# Designing a minibinder for Cas2

The target is the CRISPR-associated endoribonuclease Cas2.

Target sequence: MDLNGYRIMWLFVFFDLPTETKKDRRNASQFRGNLLKDGFSMMQFSVYIRHCASSESADVHEKRIHQLLPPMGKVSILRITDKQFGNIMNFWGKAEVPKAPQPTQLELF

Starting binder, the first reference: SDEEELRRVYEAFMIAFRSLLRRAGGDPRRRRKVRRAMREFRRAYREAKKSGDIEALLRAFFRYMEEI

Folding the sequences together gives this model.
Amino acid sequence: MDLNGYRIMWLFVFFDLPTETKKDRRNASQFRGNLLKDGFSMMQFSVYIRHCASSESADVHEKRIHQLLPPMGKVSILRITDKQFGNIMNFWGKAEVPKAPQPTQLELF
Amino acid sequence: SDEEELRRVYEAFMIAFRSLLRRAGGDPRRRRKVRRAMREFRRAYREAKKSGDIEALLRAFFRYMEEI
Repeated sequence: MDLNGYRIMWLFVFFDLPTETKKDRRNASQFRGNLLKDGFSMMQFSVYIRHCASSESADVHEKRIHQLLPPMGKVSILRITDKQFGNIMNFWGKAEVPKAPQPTQLELF
Repeated sequence: SDEEELRRVYEAFMIAFRSLLRRAGGDPRRRRKVRRAMREFRRAYREAKKSGDIEALLRAFFRYMEEI
């Protein structure tokens, strides 16, 4: 049994944030920026992911997300093992952590 | 419990789908794609509940997100 696959964690952050006012859009942009600064990568719009070398590291970054939460909206955090993540990526055919494509102006974002 | 954990995972992923619906705005093609993916994902959740297979639910999420 590869015990590293159970020690290494991936954090997923999912969010649905309001964007109707300038303040809403600023708050959402700031939250995404703060996730990037903390080492998360965009997997999909509103889905961010981070590799954590241990559960202690995952605890630290989860705590930071709680400190950075925007005032309005829904945010959820999932923690999965590296073994589970590898199984997911095998089905997707991906070989690496996704690089986030930047949303285009043609998407209603 | 395993069922409660599976439900929490499902609800977390549904946040992403709802966010994508909001982002699609009035684009009927994109809204249709997101709604289809959501229906397929809900079906996968019902199957995962029967089997208790959380990894199957995780795989389904990423599969249907690719379609969007």

Every structure and binding outcome here comes from computation rather than measurement.

## Helix 3 and the facing side of helix 1

What happens when binder helix 3 takes the mutations F61M and R63I?

Result: Predicted binding is stronger, and this mutant becomes the reference. Binder Phe61 lay against target Phe14, whereas Met61 just grazes target Phe12. Binder Ile63 meets target Trp92 more fully than arginine did, and binder Met65 gains target Val47. Either mutation could be responsible.

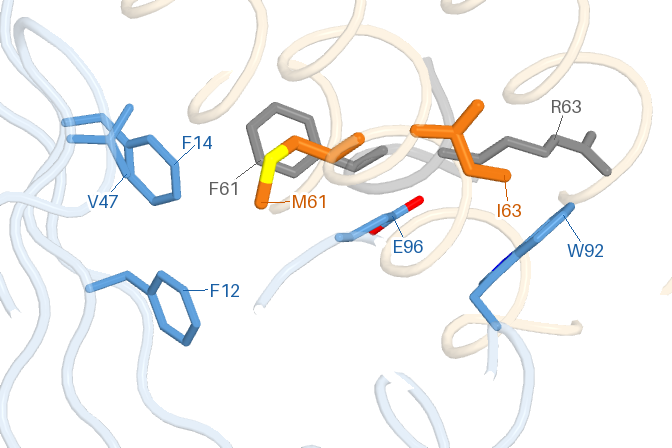
F61M and R63I near target Phe12, Phe14 and Trp92, with old side chains gray, new ones orange and target residues blue. Throughout, dashed lines are the polar contacts of just the one model drawn; a bond that most other predictions lack is treated as absent in the text.

How does R23I in helix 1 fare alongside I63N?

Result: Predicted binding is about the same, so the reference stays. Binder Ile23 rests on target Phe45 as arginine did, while binder Asn63 lets go of target Trp92, suggesting that this contact matters little.

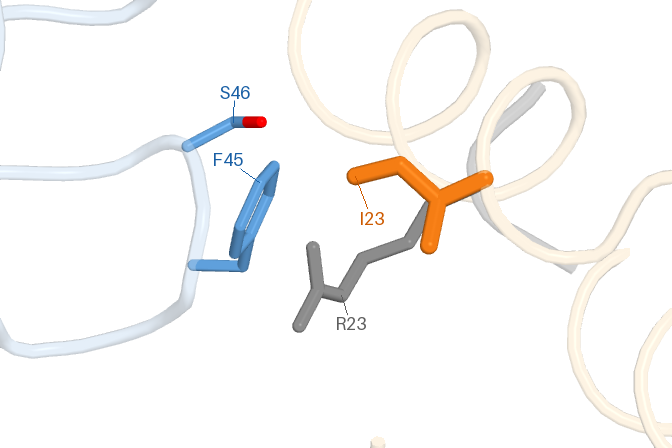
R23I beside target Phe45 and Ser46, with the old binder laid onto the new pose.

What does an aromatic ring do in helix 3, through M65F?

Result: It is expected to neither help nor hurt, and is not kept. Binder Phe65 still touches target Gln44 and Val47, but lacks methionine's backbone hydrogen bond to Gln44. The ring's packing may offset that loss.

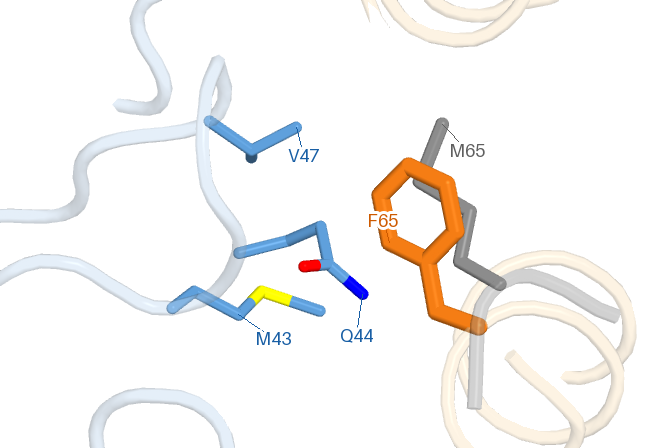
M65F beside target Met43, Gln44 and Val47.

## Binder position 19 and the middle of helix 3

What follows from S19N in helix 1 with E66L in helix 3?

Result: This mutant is expected to be a much weaker binder. Binder Asn19 keeps serine's hydrogen bond to the target Phe15 backbone and adds one to target Ser46, while binder Leu66 reaches target Trp92. However, the binder shifts, and its Arg22 loses a salt bridge to target Glu20. Extra bulk at position 19 may displace the helix.

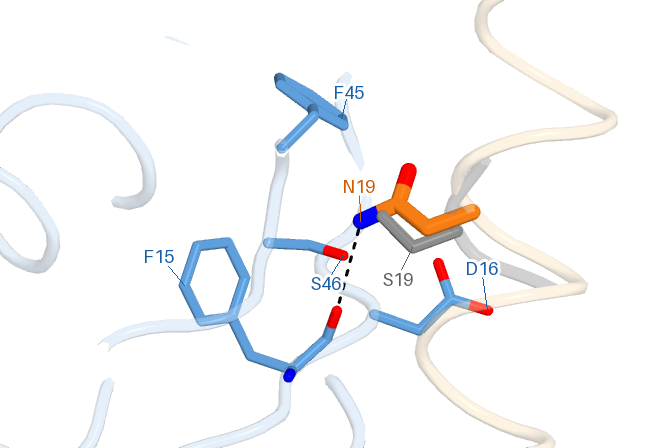
S19N among target Phe15, Asp16, Phe45 and Ser46.

How does helix 3 respond to L58E?

Result: Predicted binding is far weaker. Binder Leu58 sat against Ile88 on a target helix, and the mutant cannot be placed reliably. A likely cause is the cost of stripping water from a charged group at a hydrophobic contact.

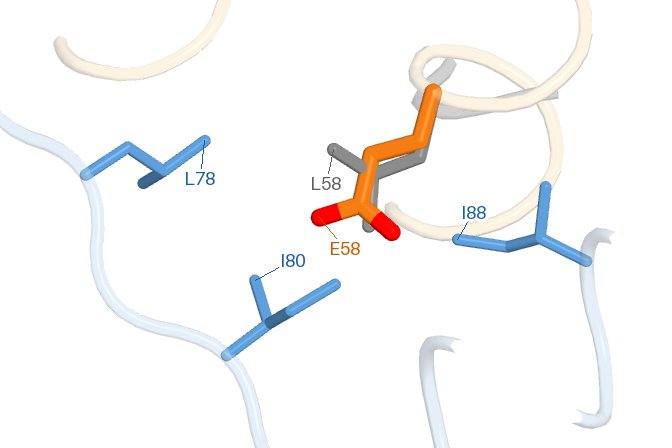
L58E laid onto the earlier pose, near target Leu78, Ile80 and Ile88.

What about two aromatic mutations, S19W and, in helix 3, I54F?

Result: The pair is expected to hurt greatly. No dependable bound arrangement emerges. Binder Ile54 had no consistent target contact, while binder Ser19 sat close against target Phe15 and Asp16, so crowding by tryptophan is the likelier explanation.

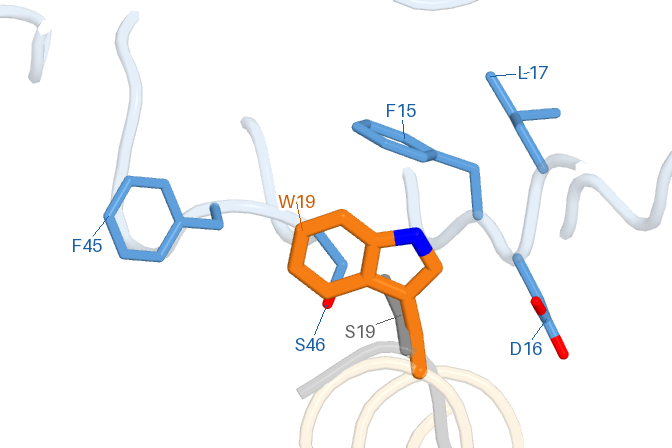
S19W near target Phe15, Asp16 and Ser46.

Where do R23Y and F62N, one on each contacting helix, lead?

Result: Predicted binding hardly changes, and the reference stands. Binder Phe62 touched target Phe12, Met43, Ile88 and Met89, whereas Asn62 meets target Trp92 in a shifted pose. Binder Tyr23 keeps target Phe45 and adds Thr19 and Phe109. These gains may compensate, or the ring at position 62 may be dispensable.

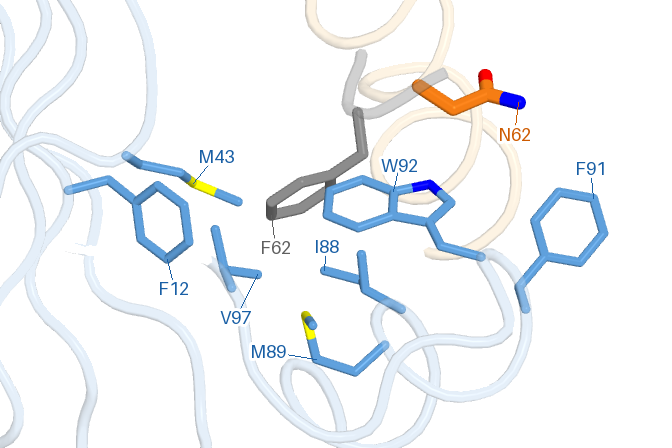
F62N among target Phe12, Met43, Ile88, Met89 and Trp92.

## Helix 1 along the target's strand and loop

What is the effect of I15H with R18Y in helix 1?

Result: The mutant is expected to be a far weaker binder. Binder Ile15 spanned target Phe14, Phe15, Asp16 and Lys74, but His15 retains only the lysine. Binder Tyr18 brushes target Asp16 and removes a positive charge near target Lys74. The lost strand packing probably outweighs any relief from repulsion.

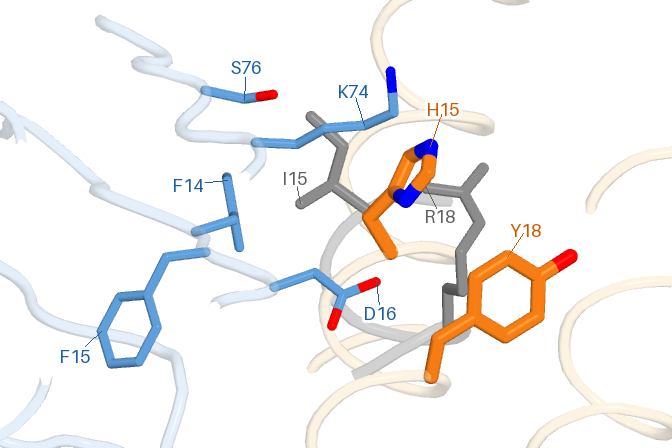
I15H and R18Y beside target Phe14, Phe15, Asp16 and Lys74.

How does R22H in helix 1 fare with E66I?

Result: Predicted binding stays roughly level, and neither is kept. Binder His22 replaces arginine's salt bridges to target Asp16 and Glu20 with a hydrogen bond to Asp16, and binder Ile66 gains target Trp92. The bridges may be worth little, or the changes may cancel.

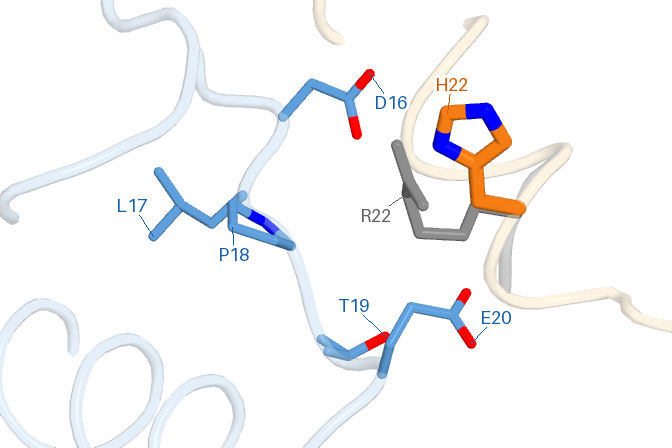
R22H near target Asp16, Pro18 and Glu20.

What happens when F13A removes a ring from helix 1?

Result: The mutation is expected to help, and it joins the reference. Binder Phe13 pressed against target Phe14, which Ala13 scarcely reaches. The contacts alone do not explain the gain, though the ring may have crowded the interface.

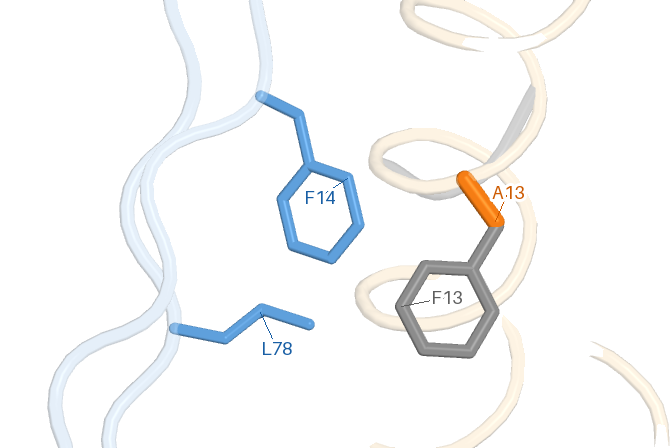
F13A beside target Phe14 and Leu78.

## Helix 3 along the target's helix and loops

What does a negative charge do when introduced by I63E?

Result: Predicted binding is essentially unchanged, so binder Ile63 stays. Glutamate makes only glancing contact with target Trp92, again suggesting that isoleucine's closer fit contributes little.

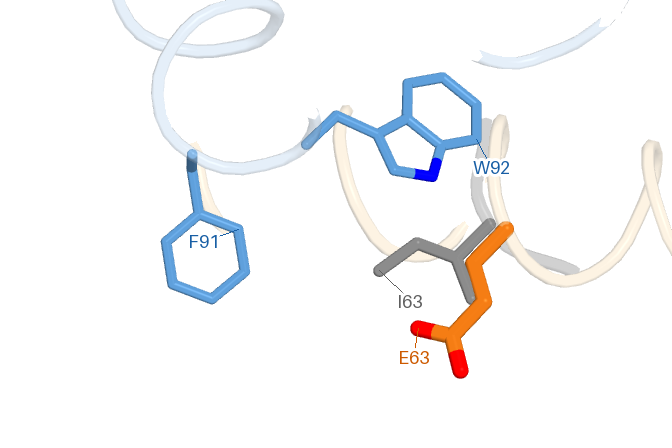
I63E beside target Phe91 and Trp92.

And what of two positive charges in helix 3, E55K and M65R?

Result: Together they are expected to hurt badly. Binder Lys55 touches target Asn87 but loses glutamate's hydrogen bond to it and the contact with target Gln84. Binder Arg65 leaves target Gln44 and Val47 for Trp92. Either set of losses could explain the drop.

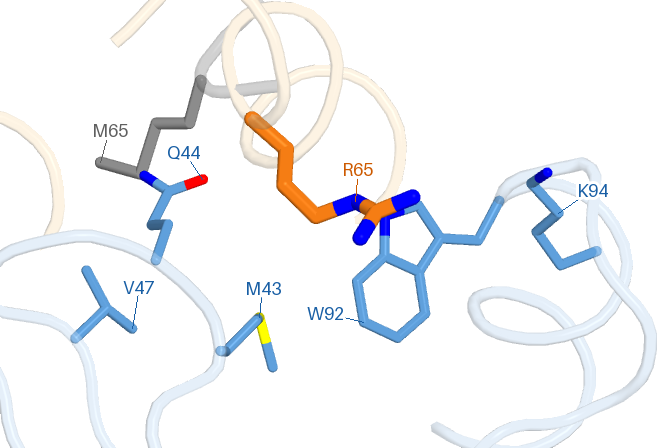
M65R near target Gln44, Val47, Trp92 and Lys94.

How does A13F combine with E55Y?

Result: Predicted binding is much weaker. Binder Phe13 meets target Phe14 and Leu78, while binder Met61 and Ala12 respectively lose those partners. Binder Tyr55 trades the hydrogen bond to target Asn87 for one to the target Lys99 backbone. Given the F13A result, the restored ring probably contributes.

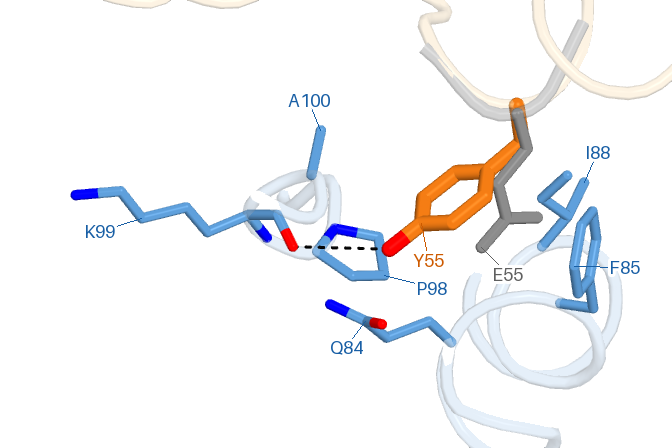
E55Y near target Gln84, Pro98 and Lys99, with the old binder laid onto the new pose.

## Around target Ser46 and Trp92

What comes of pairing S19G with F62V?

Result: This mutant is expected to be a stronger binder and becomes the reference. Binder Gly19 gives up the hydrogen bond serine was making to target Ser46 and only skims the surface. Binder Val62 keeps just target Met89 from phenylalanine's broad patch. Meanwhile, binder Arg22 gains target Leu17 and Pro18, and binder Met61 settles against target Phe12. Smaller side chains may let the helices seat better, though neither mutation is tested alone.

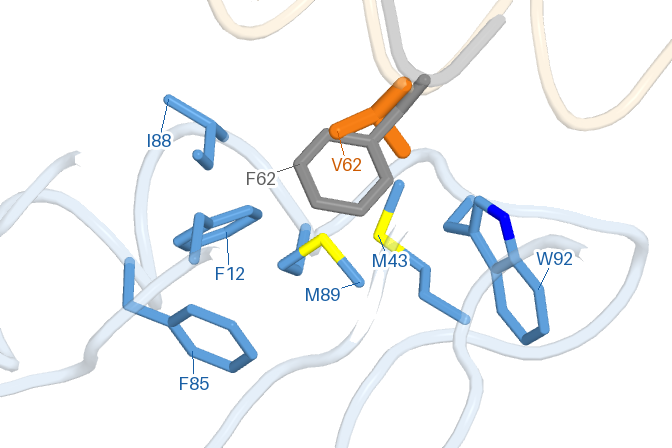
F62V among target Phe12, Met43, Ile88 and Met89.

What do A16G in helix 1 and E66S do together?

Result: They are expected to make little difference, and the reference holds. Binder Gly16 keeps the backbone hydrogen bond to target Ser46 but loses alanine's packing against target Phe14 and Ser46. Binder Ser66 adds a hydrogen bond to target Trp92, perhaps compensating.

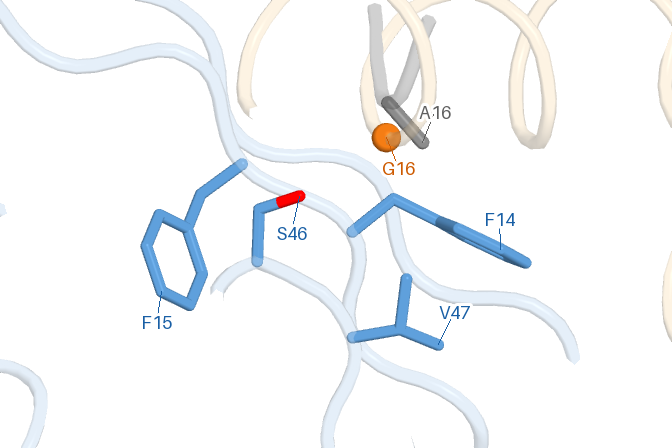
A16G beside target Phe14, Phe15 and Ser46.

How does A13F fare when its partner is E66K?

Result: Predicted binding is far weaker. Binder Phe13 returns to target Phe14, and binder Lys66 hydrogen-bonds to the target Trp92 backbone. Elsewhere, binder Ala16, Arg59 and Val62 lose packing with target Ser46, Ile88 and Met89, respectively. The ring is again a suspect, but lysine may share the blame.

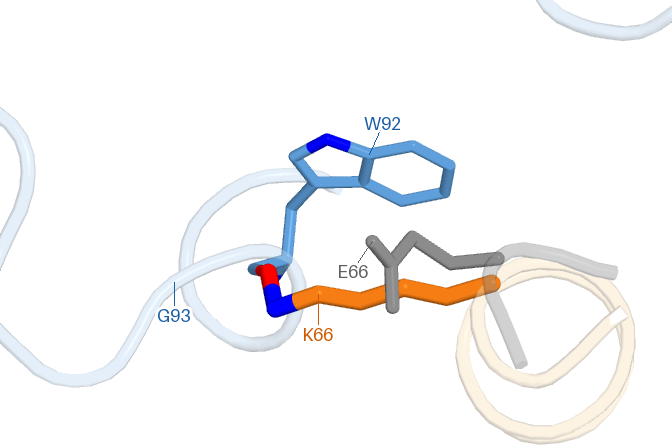
E66K beside target Trp92 and Gly93.

## The whole interface

The best design carries F13A, S19G, F61M, F62V and R63I, and its predicted binding is far stronger than that of the starting binder.

Final sequence: SDEEELRRVYEAAMIAFRGLLRRAGGDPRRRRKVRRAMREFRRAYREAKKSGDIEALLRAMVIYMEEI

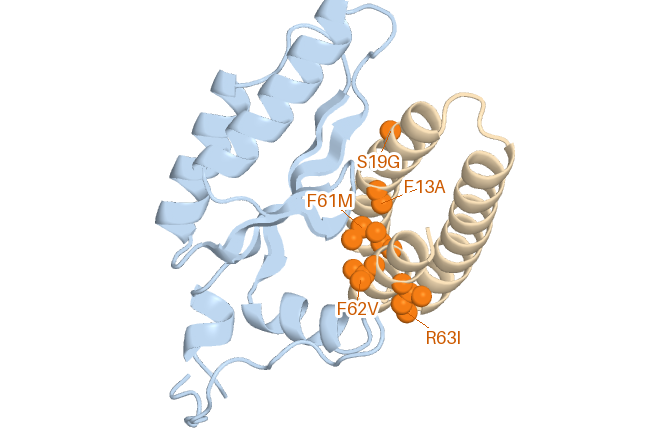
The final complex, with the target pale blue, the binder pale orange and side chains that differ from the start as orange spheres.

On binder helix 1, the predictions favor hydrophobic Ile15 along the target strand from Phe14 to Asp16, surrounded by small residues: alanine at 12, 13 and 16, and glycine at 19. Binder Arg22 pairs with target Asp16 and Glu20, and binder Arg23 lies against target Phe45, though paired mutants tolerate replacing either.

On binder helix 3, they favor Leu58 against target Ile88, with moderately sized hydrophobic side chains at 61, 62 and 65 facing target Phe12, Met89 and Val47, respectively. Phenylalanine also serves at 65. Binder Glu55, hydrogen-bonded to target Asn87, seems worth keeping, although it is never changed alone.

The predictions argue against a negative charge at binder position 58, a ring at 13 and, less certainly, bulk at 19. Extra contact with target Trp92 brings no clear reward. Overall, they favor side chains that let both helices lie snugly against Cas2 over those that simply touch more of it.